Side-chain swaps in a minibinder against nucleoid-associated protein KDA47_07810

The target is nucleoid-associated protein KDA47_07810 from a Planctomycetales bacterium, or possibly one domain of it.

Target sequence: MFKGLGDIASLMRQAPSMLGKMQAAKDELRAKRLTGTAGGGLVEVEVNGMGEVQRITLADSLVERKDREMMEELLVAALSSAQARVAETRMDAIQTMTSGLDFPGMDEAKSQMLKDMFSDESSTKEDKT

Starting binder sequence: SAAARQRRVLRDFYEKLLERMPDYLFAPPPPSEEGERAAGQQFLQDVADLGLDAIARYREAGQ

All structures and outcomes described here are computed predictions, and none has been checked by experiment.

Trial 1. The swap A27E places an acidic side chain in the binder's loop, where alanine has no lasting contact with the target. The modelled interaction gets weaker, and the starting sequence remains the best design so far. E27 forms a salt bridge with target K26, and binder L18 picks up target L114 and M117. These gains do not explain the result, though a charge pair on a loop may earn little, since both partners give up water and freedom of movement to form it.

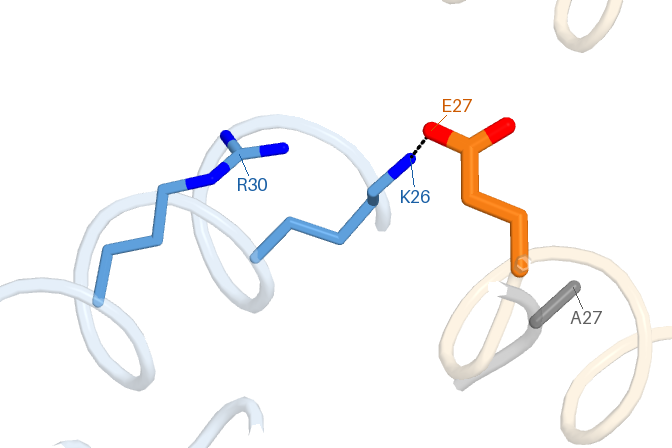
The A27E swap beside target K26 and R30, with the old side chain in gray, the new one in orange and the target's residues in blue. In every panel, a dashed line is a polar contact in that particular model; the discussion ignores those that don't recur across predictions.

Trial 2. In the same loop, P29K replaces a proline that makes no steady contact with the target. This swap is predicted to strengthen binding and is carried forward. K29 lies against target R30. In the first helix, binder L18 gains target A109 and binder L25 gains target A25 and L29, while in the second, binder V47 loses target M12. Lysine and arginine are both positive, so attraction between them cannot be the reason. The benefit may instead come from a small change in how the first helix settles.

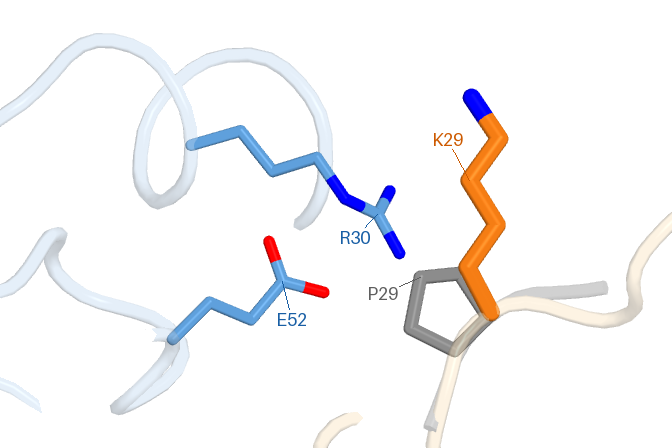
The P29K swap, shown with target R30 and E52.

Trial 3. R11L exchanges arginine for leucine in the binder's first helix, at a position with no consistent target contact. The variant is predicted to bind worse than the best design so far and is set aside. The leucine meets target G105, and binder Y14, M21 and F26 gain target F103, I94 and M50, respectively. However, binder L17 loses target M18, binder Y24 loses target L19, and binder L25 loses target A25. Changes so far along the helix suggest a shifted fit, but the mixed gains and losses offer no clear explanation.

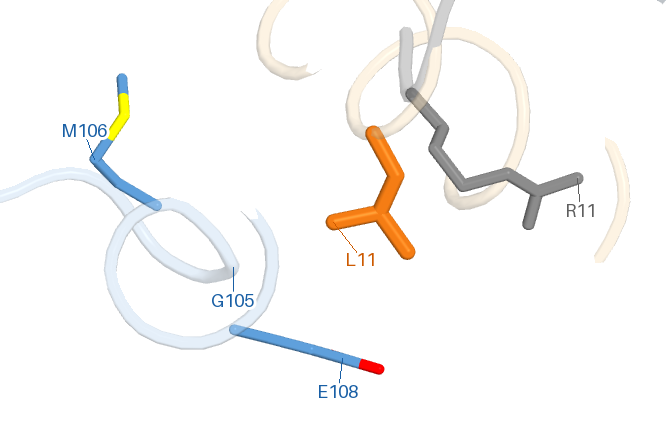
The R11L swap with target G105, M106 and E108.

Trial 4. Binder P22, in the first helix, rests against target I94, and P22V turns it into valine. The modelled interaction gets stronger, so the best design so far now carries both P29K and P22V. Valine keeps the contact with I94 and adds target M113, while the neighboring binder M21 reaches target M18. A branched, nonpolar side chain probably suits this patch of isoleucine and methionine. Valine also supplies the backbone NH that proline lacks, which may steady the helix.

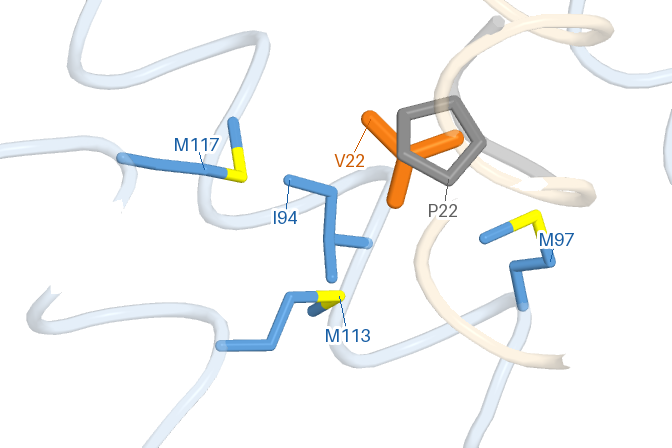
The P22V swap among target I94, M97, M113 and M117.

Trial 5. L52R puts a charged residue in the binder's second helix, in place of a leucine that leans on target M12. Predicted binding is about the same, and the swap is not kept. Arginine only grazes M12. Giving up most of this contact at no evident cost suggests that position 52 lies at the rim of the interface, where a charge can stay in water.

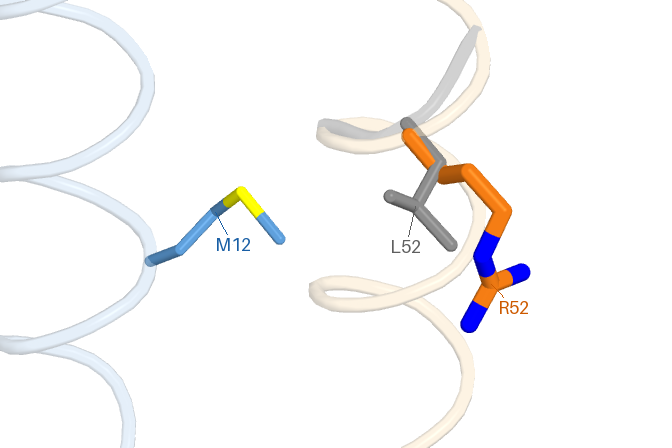
The L52R swap next to target M12.

Trial 6. Next door, binder G51 makes only glancing contact with target I8 and M12, and G51L gives it a large nonpolar side chain. The design is predicted to bind far worse, so glycine stays. Leucine presses against target I8, L11 and M12, but binder L10 loses target G4, binder L17 loses target M18, and binder L44 loses target P16. The chemistry matches the surroundings, so size is the likelier problem. Glycine probably lets the target helix come close, and leucine may wedge it away from both binder helices.

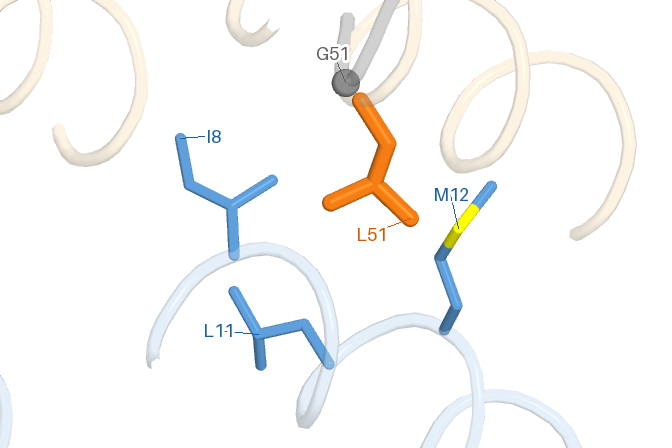
The G51L swap with target I8, L11 and M12.

Trial 7. K29P restores the original proline in the binder's loop, replacing the lysine that touches target R30. The modelled interaction is essentially unchanged, and the best design so far keeps K29. Proline now touches R30 as well. With V22 present, lysine evidently offers no clear advantage, so the gain in trial 2 seems to depend on the surrounding design more than on a specific need for positive charge.

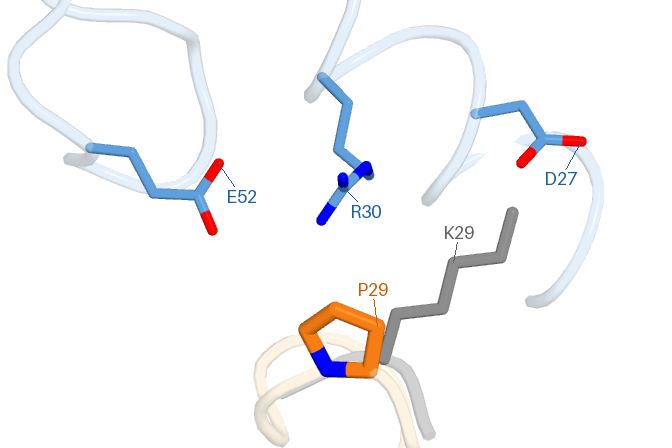
The K29P swap near target D27, R30 and E52.

Trial 8. G51E tries glutamate at the binder glycine that brushes target I8 and M12. This is predicted to weaken binding and is discarded. E51 contacts target I8, A9 and M12 and hydrogen-bonds to the M12 backbone, while binder V47 gains target L11 and binder Y58 gains target I8. Against this, binder Y14 loses target L11, binder L17 loses target M18, and the salt bridge from binder R11 to target E108 disappears. Since both a nonpolar and a charged side chain fare poorly here, lack of room is the simplest inference.

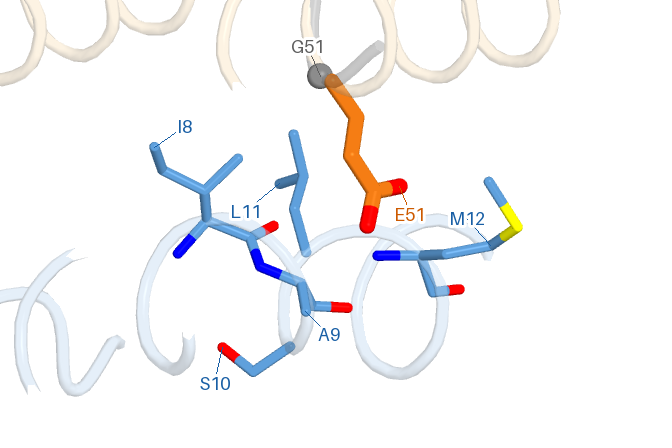
The G51E swap alongside target I8, A9, S10, L11 and M12.

Trial 9. R11L is tried again, now in the design containing V22, where binder R11 lies against target E108 and forms a salt bridge with it. The variant is predicted to bind better and becomes the best design so far. Leucine touches target G105 and E108. Binder R7, one helical turn away, takes over the salt bridge, and binder E19 gains target M113. The binder thus seems to add nonpolar contact without sacrificing the charge pair. The only sequence difference from trial 3 is P22V, which suggests that the value of leucine depends on how this helix is seated.

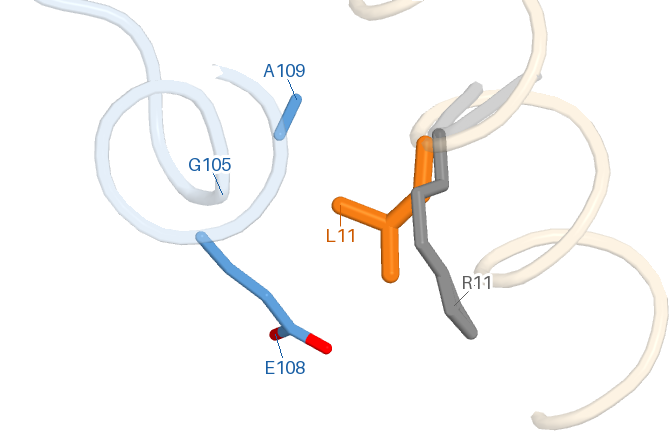
The R11L swap with target G105, E108 and A109.

Trial 10. Binder L10, in the first helix, sits against target G4 and I8, and L10W enlarges it to tryptophan. The modelled interaction gets weaker, and leucine is retained. The new ring spreads across target F2, D7, I8, L11 and F103. Binder L11 gains target M106, and binder Y14 gains target K110 and a hydrogen bond to the backbone of target L101. Yet binder L11 loses target G105 and E108, and binder R7 loses its salt bridge. The bulky ring probably displaces that stretch of the target, undoing the arrangement gained in trial 9.

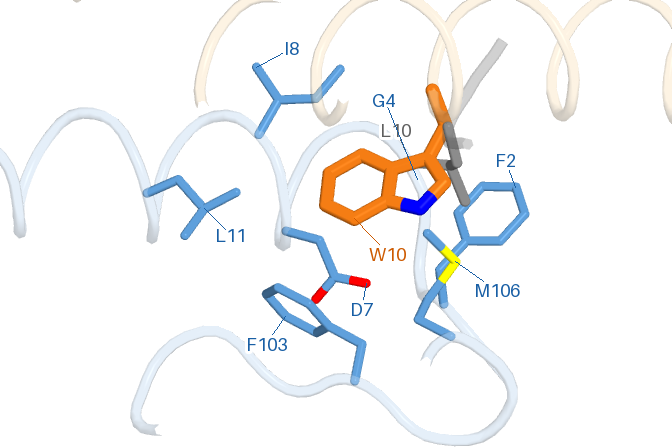
The L10W swap amid target F2, G4, D7, I8, L11, F103 and M106.

Trial 11. Y14R replaces a tyrosine in the binder's first helix that nestles among target L11, G105, M106 and A109. Weaker binding is predicted, so the swap is dropped. Arginine lies against target F103 and P104 instead and hydrogen-bonds to the P104 backbone. Once more, binder R7 loses its salt bridge and binder L11 parts from target G105 and E108. The aromatic ring appears to hold a largely nonpolar site together in a way that a flexible, charged chain cannot.

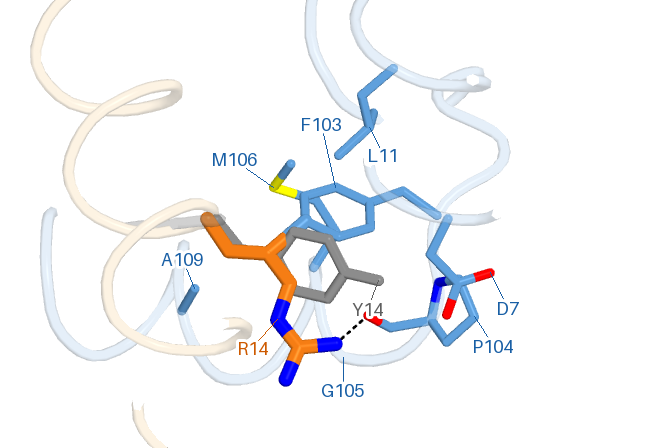
The Y14R swap with target D7, L11, F103, P104, G105, M106 and A109.

Trial 12. In the binder's second helix, A54R lengthens an alanine that touches target I8. Predicted binding hardly moves, and alanine is kept. Arginine just skims I8. Binder Y14 gains a hydrogen bond to the backbone of target P104, while binder L11 loses target E108 and binder E19 loses target M113. The long side chain can probably bend toward water, adding little and obstructing little.

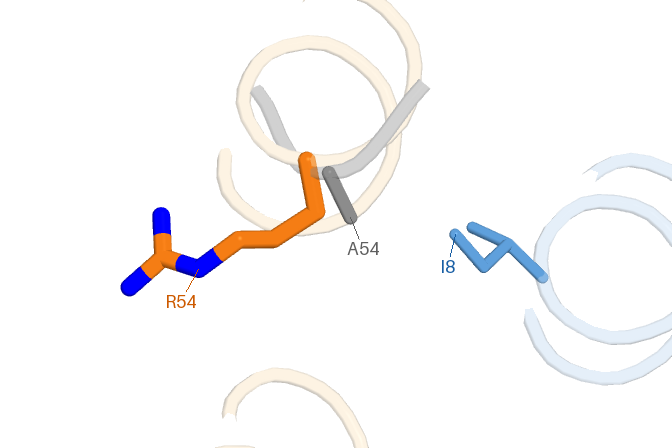
The A54R swap beside target I8.

Trial 13. L52R is repeated in the design that now includes R11L, with binder L52 still resting on target M12. The modelled interaction again stays about level, and the best design so far is unchanged. Arginine has little contact with M12, and binder V22 loses target M117. The same result in two backgrounds supports the view that leucine is dispensable here.

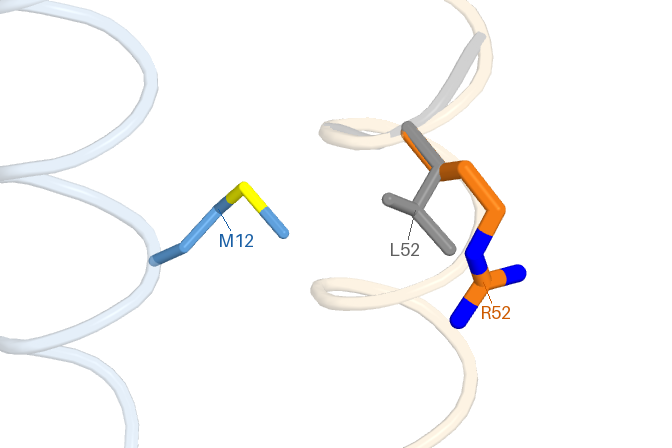
The L52R swap, shown with target M12.

Trial 14. F43A removes a ring from the binder's second helix that fits against target M18, L19 and M22. The swap is predicted to weaken binding and is not adopted. Alanine scarcely reaches L19. The first helix suffers too, as binder L18 loses target T98, binder M21 loses target L101, and binder L25 loses target M97. Phenylalanine probably fills part of a shared hydrophobic core, so removing it loosens packing beyond its immediate neighbors.

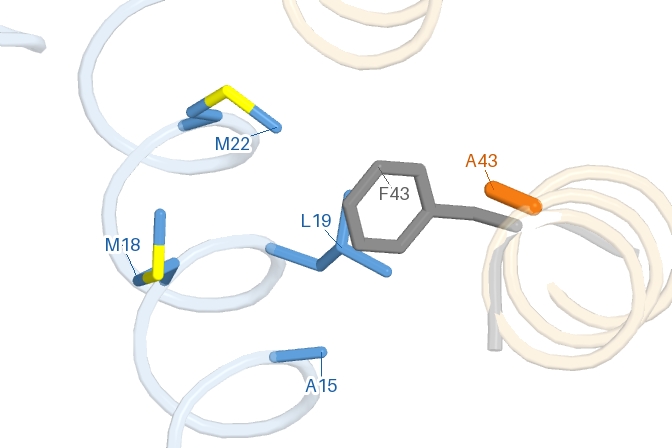
The F43A swap with target A15, M18, L19 and M22.

Trial 15. Y58A trims a tyrosine near the end of the binder's second helix, which contacts target G4, L5 and I8 and hydrogen-bonds to the backbone of target M1. The design is predicted to bind about as well as before, and the best design so far keeps tyrosine. Alanine touches target F2, as does binder Q6. Binder Y14 gains a hydrogen bond to the backbone of target P104, and binder R59 loses target L5. The target's N-terminus may be mobile enough to rearrange and make up for the missing ring.

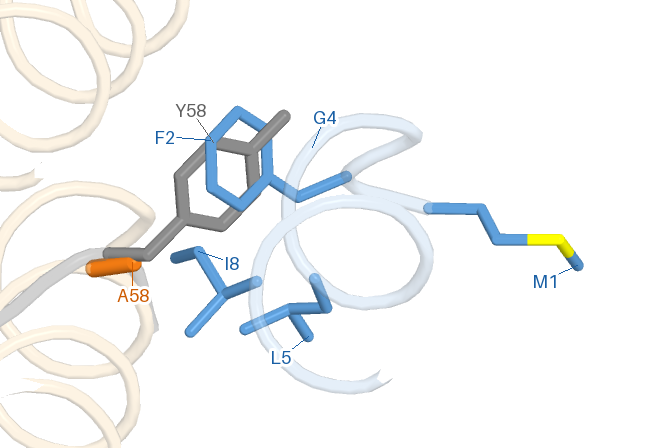
The Y58A swap near target M1, F2, G4, L5 and I8.

Trial 16. A54F introduces an aromatic ring where the binder's alanine meets target I8. The modelled interaction gets weaker, and the swap is left out. Phenylalanine contacts target F2, L5 and I8. Binder L10 and Y58 also gain F2, and binder Y14 hydrogen-bonds to the backbone of target P104. But binder L10 loses target G4 and I8, and binder E19 loses target M113. Unlike the flexible arginine of trial 12, the rigid ring seems to intrude into the packing and draw I8 away from binder L10.

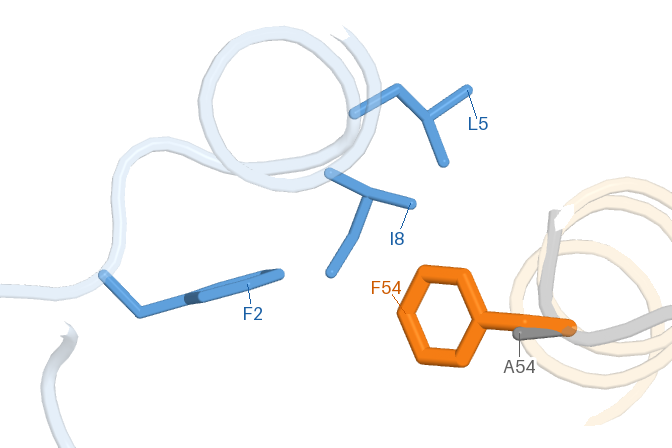
The A54F swap with target F2, L5 and I8.

The best design overall is the one from trial 9, which combines R11L, P22V and P29K. It is predicted to bind far better than the starting design, and its interface is modelled with confidence.

Final binder sequence: SAAARQRRVLLDFYEKLLERMVDYLFAPKPPSEEGERAAGQQFLQDVADLGLDAIARYREAGQ

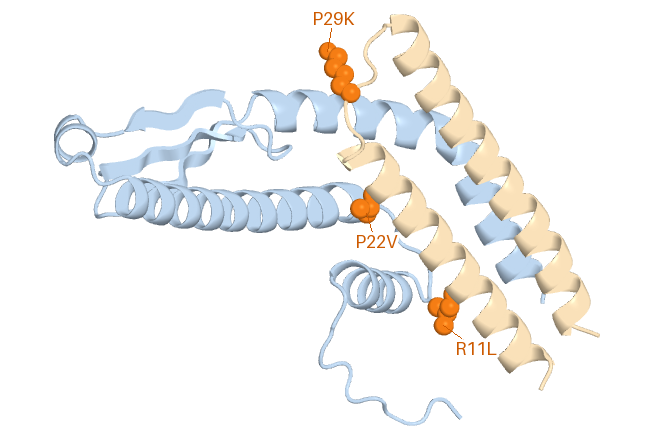
The whole final complex, with the target in pale blue, the binder in pale orange and the side chains that differ from the start as orange spheres.

Against this target, the predictions favor a closely fitted hydrophobic surface that meets its many methionines, leucines and isoleucines. On the binder, they favor aromatic rings at Y14 and F43, a moderately sized aliphatic side chain at L10, valine over proline at 22, and glycine at 51. With V22 in place, leucine is preferred at 11, while binder R7 pairs with target E108. Binder F13, L17, L18, M21, Y24, L25, F26, L44, V47 and I55 supply much of the remaining nonpolar contact, although no trial changes them. Binder positions 29, 52 and 58 appear more tolerant, and 54 accepts alanine or arginine.

The predictions argue against added bulk at binder position 51, large rings at 10 or 54, loss of the rings at 14 or 43, and glutamate at 27. They favor side chains that fit without displacing their neighbors, since a residue can gain contacts of its own while the modelled interaction as a whole gets weaker.